# Reading a minibinder interface on FliJ

A phenylalanine sits on a helix of our target, its aromatic ring flanked by charged and polar neighbors. The target is the flagellar protein FliJ from Massilia, and its partner is a minibinder of 66 residues. Every structure here is a computer model, and every effect on binding is predicted from those models rather than measured.

Here is the target sequence: MSGDRRGFAYALEPVRSMTAWEIDEIASDLAVLNQAARVLQQACDTLAGQFAAVRADIIAQRQAQAALDIGGQRRAHDYMLQVQLQLQAKLVELRAAEEERDAMYLRLIDARKFAESLDRDREAQAGEHDQKVAKQGYQLSDDNWLQRIHWRKNT

And here is the starting binder: GIDYAGLNHDELIIVAAAKFAPSVARLRREVDEKRRNGSLTPAIERDFASHVQNLPDLRRLVASLQ

That phenylalanine is target F114, which shares a helical face with D110, S117 and D121. Nearby, target L12, V15 and M18 form a nonpolar strip. The binder meets these surfaces mainly through its opening loop and first helix. Each round alters the parent sequence, meaning the best design so far, and every substitution is in the binder.

## The nonpolar strip and the binder's outer surface

Round one changes I to Q at position 13 and L to D at position 55, and the pair is predicted to weaken binding. In the parent sequence, I13 on the first helix rests against target L12, while L55 on the second helix meets target M18. The variant cannot be placed reliably on the target. Polar groups probably suit these greasy neighbors poorly, though we cannot divide the blame, and neither substitution is kept.

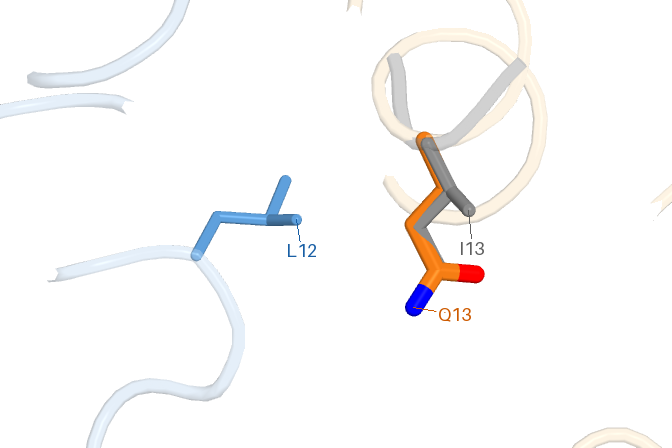
I to Q at position 13 beside target L12, with the old side chain gray, the new one orange and the target blue. Only one of the repeated predictions is pictured each time, with dashes for its possible hydrogen bonds; the description keeps to bonds found in a majority of the models.

Round two takes L to M at position 58 and R to L at position 59, leaving predicted binding about the same. On the second helix, methionine settles against target V15, which leucine only grazes, while position 59 has no lasting contact either way. The closer fit brings no evident gain, so the parent sequence stays.

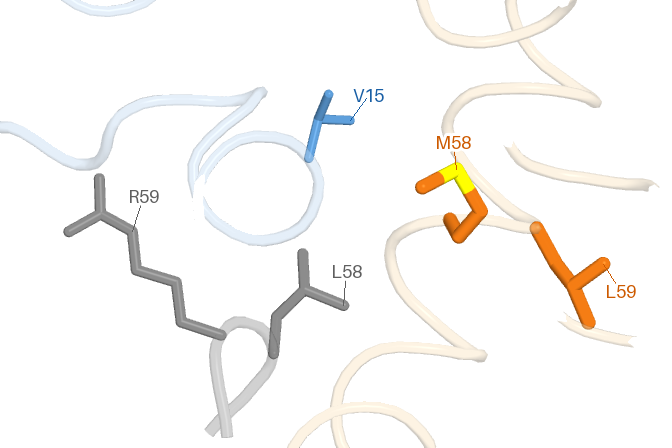
L to M at position 58 and R to L at position 59, with target V15 and the old binder overlaid on the new pose.

With E to A at position 33, round three is predicted to bind about as well as the parent sequence. Neither side chain at this first-helix position engages the target, which may explain the indifference. Glutamate stays.

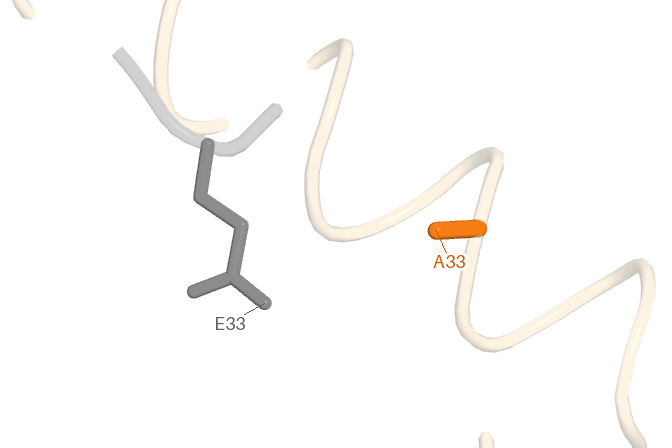
E to A at position 33, with the old binder overlaid on the new pose and no target residue close enough to draw.

## Around target F114 and V15, and along the second helix

Round four combines K to F at position 19 with E to K at position 45, giving a poorer predicted binder. Binder K19, on the first helix, does two jobs: it lies against target F114 and forms a salt bridge with target D110. Phenylalanine cannot supply that charge, a plausible cost. But the variant has no dependable pose, and the charge reversal at second-helix E45 may matter even without a steady target contact. Both are dropped.

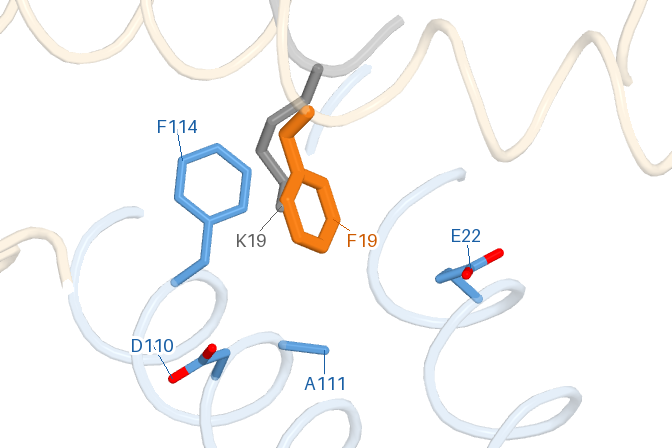
K to F at position 19, with target E22, D110, A111 and F114.

In round five, V to I at position 52 makes no real difference to predicted binding. This second-helix side chain grows by one carbon and still finds no regular partner on the target. We keep valine.

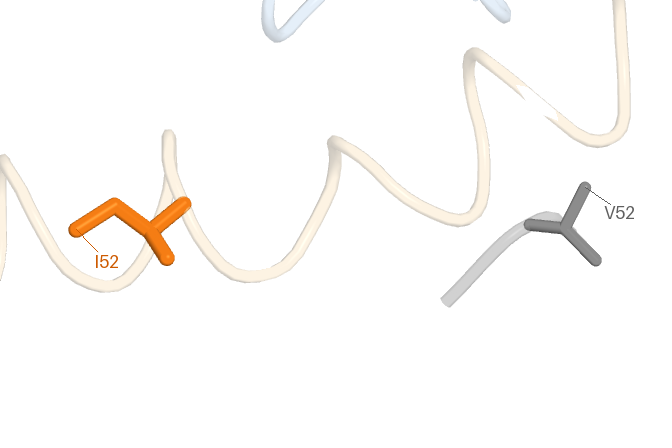
V to I at position 52, with the old binder superimposed on the new pose and no target residue in range.

Round six brings A to V at position 16 and E to R at position 45, and the design is predicted to bind worse. Binder A16 puts a methyl group from the first helix against target V15, where a branched valine may be too bulky. Without a trustworthy pose, that remains an inference, especially as noncontacting E45 again reverses charge. The parent sequence stands.

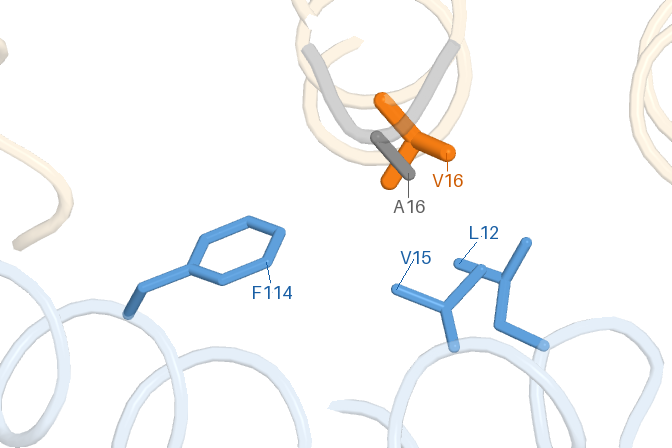
A to V at position 16, with target L12, V15 and F114.

Round seven, A to L at position 49, is predicted neither to strengthen nor to weaken binding appreciably. Like alanine, leucine at this second-helix position makes no sustained contact, so its extra nonpolar surface apparently goes unused. It is not carried forward.

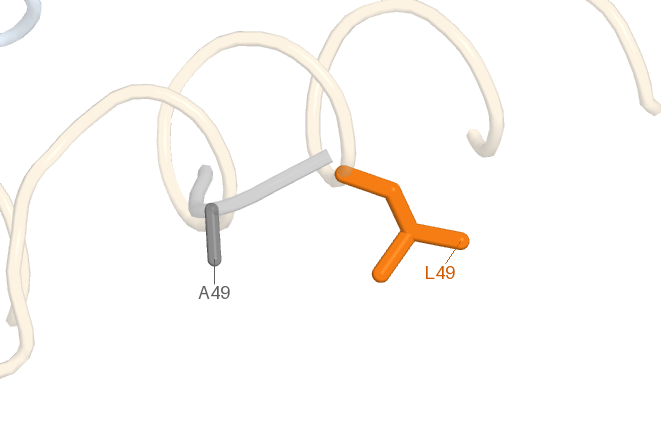
A to L at position 49, with the old binder overlaid on the new pose and no target residue near enough to show.

## The target helix from D110 to Q125

Round eight pairs Y to F at position 4 with H to Y at position 9, which is predicted to weaken binding. In the binder's loop, Y4 lies across target D110, K113 and F114, with a hydrogen bond to D110 and a backbone hydrogen bond to S117. Binder H9, on the first helix, touches target L12, D121 and Q125 and hydrogen-bonds to D121. Losing the hydroxyl at one position or enlarging the ring at the other could disturb these bonds, but the variant's placement is too uncertain to tell. Neither is retained.

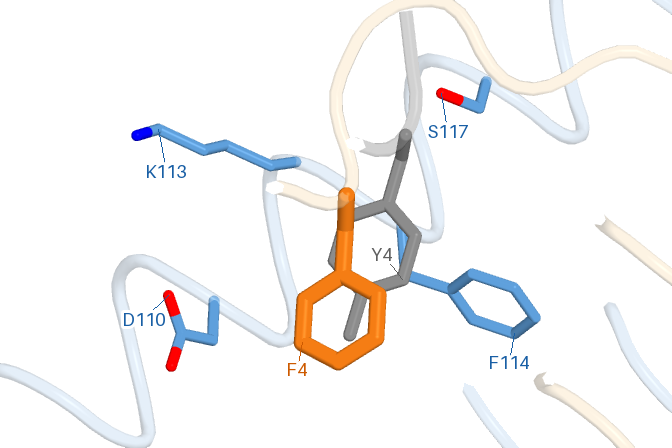
Y to F at position 4, with target D110, K113, F114 and S117.

A to P at position 5 makes round nine a poorer predicted binder. This loop alanine only brushes target S117 and R120, so its contacts explain little, and no reliable pose emerges for the variant. Proline restricts the backbone and might distort the loop beside binder Y4. Alanine remains.

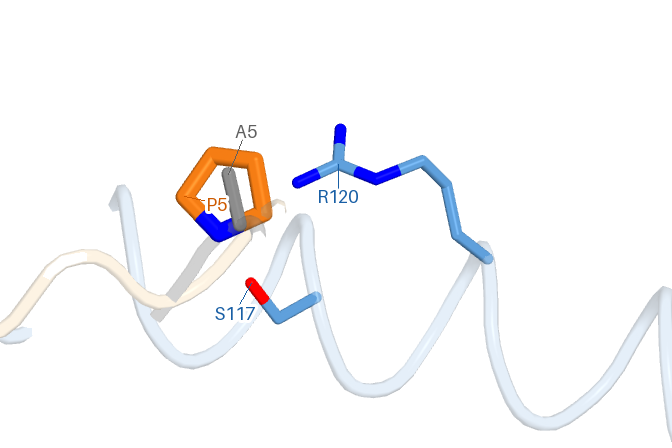
A to P at position 5, with target S117 and R120.

Round ten changes L to A at position 12 and is predicted to bind worse. From the first helix, the binder's L12 reaches target F114, S117 and D121. The variant has no convincing placement, and a methyl group is probably too short to fill that space. We keep leucine.

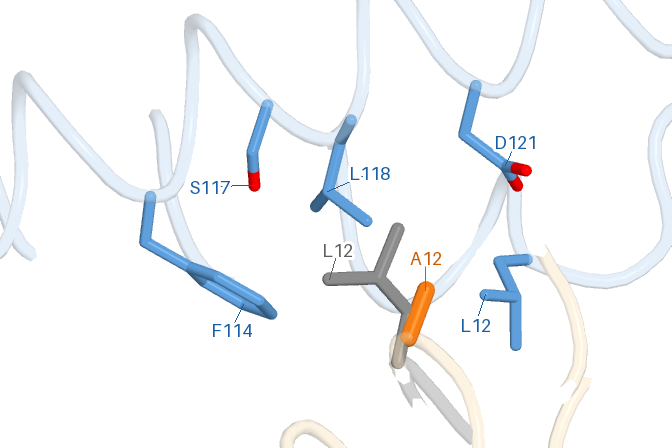
L to A at binder position 12, with target L12, F114, S117, L118 and D121.

Round eleven changes H to R at position 9 and is predicted to bind better. Arginine gives up histidine's contact with target L12, but forms a salt bridge with target D121 and a hydrogen bond to Q125. Its long, positively charged side chain seems well matched to that acid and amide. Nearby packing grows too: binder L12 gains target L12 and L118, and binder A16 gains target L12. This design becomes the parent sequence.

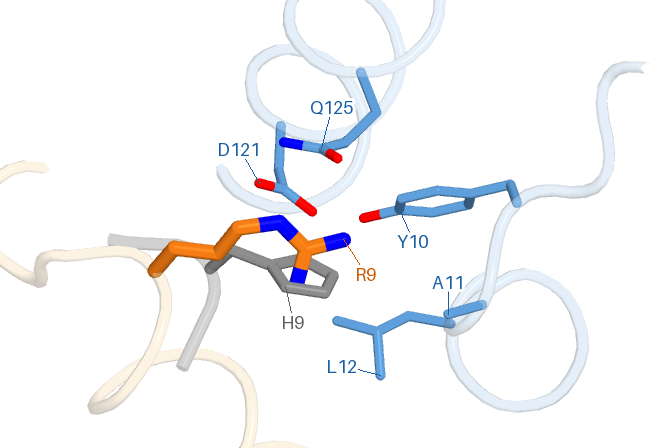
H to R at position 9, with target Y10, A11, L12, D121 and Q125.

## Beside target M18

In round twelve, H to N at position 51 is predicted to strengthen binding greatly. On the second helix, histidine lies against target S17 and M18, whereas asparagine touches only M18. The smaller side chain may let the helix seat more comfortably, but these contacts do not explain so large a gain. N51 joins R9 in the parent sequence.

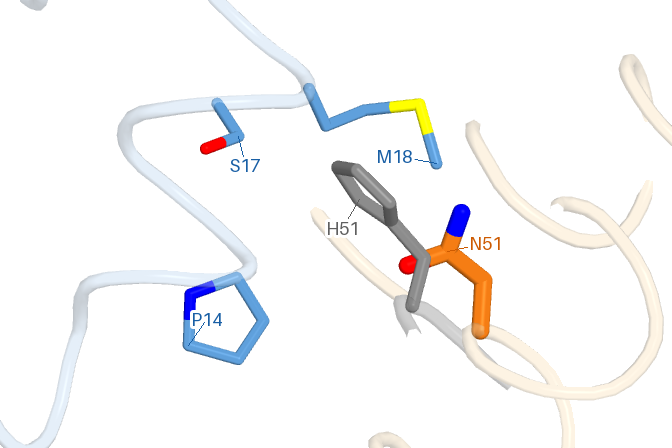
H to N at position 51, with target P14, S17 and M18.

## The binder's loop and first helix

Round thirteen, R to L at position 9, yields a far poorer predicted binder. Leucine can reproduce neither arginine's salt bridge with target D121 nor its hydrogen bond to Q125, and the variant cannot be positioned with confidence. Together with round eleven, this suggests that the spot rewards positive charge and hydrogen bonding. Arginine stays.

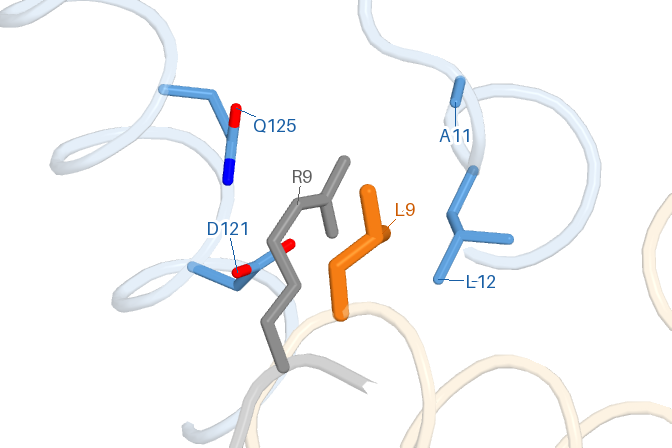
R to L at position 9, with target A11, L12, D121 and Q125.

Round fourteen combines G to A at position 6 with P to D at position 22, and the result is predicted to bind better. Neither position holds a steady target contact, before or after. Elsewhere, binder A16 gains target F114, while binder L12 and I13 both lose target L12. Replacing a flexible loop glycine or a proline in the first helix could adjust the backbone, but we cannot credit either alone. Both enter the parent sequence.

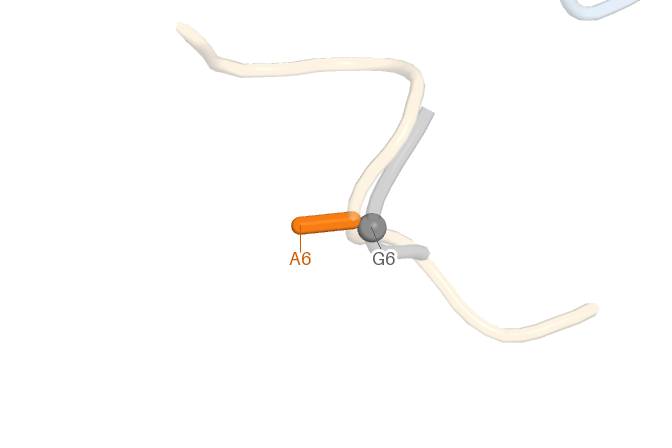
G to A at position 6, with no target residue close enough to draw.

L to S at position 12 and V to M at position 15, in round fifteen, are predicted to weaken binding sharply. Binder L12 now nestles among target F114, S117, L118 and D121, while binder V15 only skims F114. The variant lacks a credible pose. Lost packing from a small, polar serine would fit round ten, although methionine may contribute. Both are discarded.

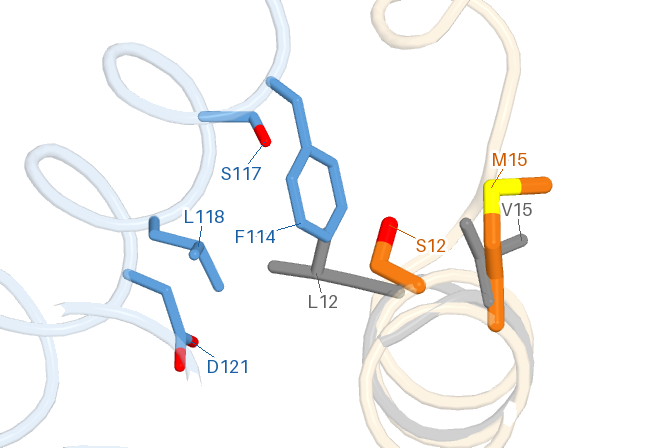
L to S at position 12 and V to M at position 15, with target F114, S117, L118 and D121.

With A to N at position 16, round sixteen is predicted to bind much worse. The binder's alanine sits among target L12, V15 and F114, all nonpolar. No dependable pose shows where asparagine goes, but it probably crowds this space, as valine may, and adds an amide that is costly to bury. The parent sequence is unchanged.

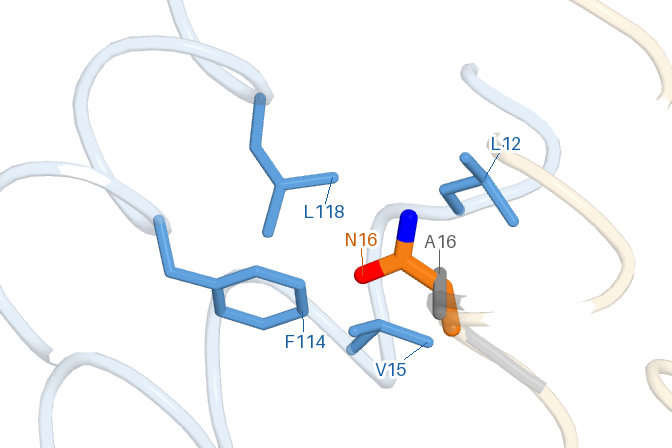
A to N at position 16, with target L12, V15, F114 and L118.

## The whole interface

The best design comes from round fourteen. It carries A6, R9, D22 and N51, and is predicted to bind far better than the starting binder.

Its sequence is: GIDYAALNRDELIIVAAAKFADSVARLRREVDEKRRNGSLTPAIERDFASNVQNLPDLRRLVASLQ

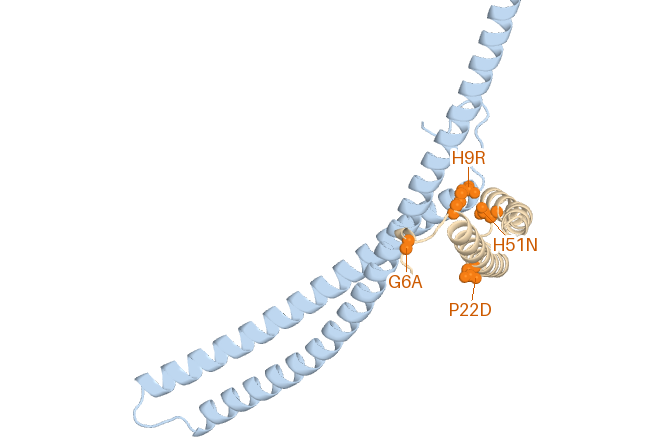
The whole final complex, with the target pale blue, the binder pale orange and side chains that differ from the start as orange spheres.

So what does FliJ want from a binder? Around target F114, the predictions favor a nonpolar center, with a full-sized leucine at binder position 12 and a small alanine at 16. Polar partners flank it: binder R9 pairs with target D121, while binder Y4 and K19 each touch F114 and engage target D110. The case for Y4 and K19 is less direct, since they change only in paired substitutions.

The confidently modelled final interface also covers the nonpolar strip. Binder F20 spans target P14, V15 and M18, binder L27 meets M18 and W21, and binder N54 and L58 touch P14 and V15 respectively. Beside target M18, the predictions strongly favor asparagine over histidine at binder position 51. At the acidic edge, binder S23 and R26 bond with target E22, while binder E30 sits near target E25, a possible repulsion that remains untested.

The predictions argue against shrinking binder position 12, enlarging 16 or making 9 nonpolar, and against proline at 5. They favor close-fitting nonpolar side chains in the middle, with hydrogen-bond donors and positive charges facing the target's acids on either side.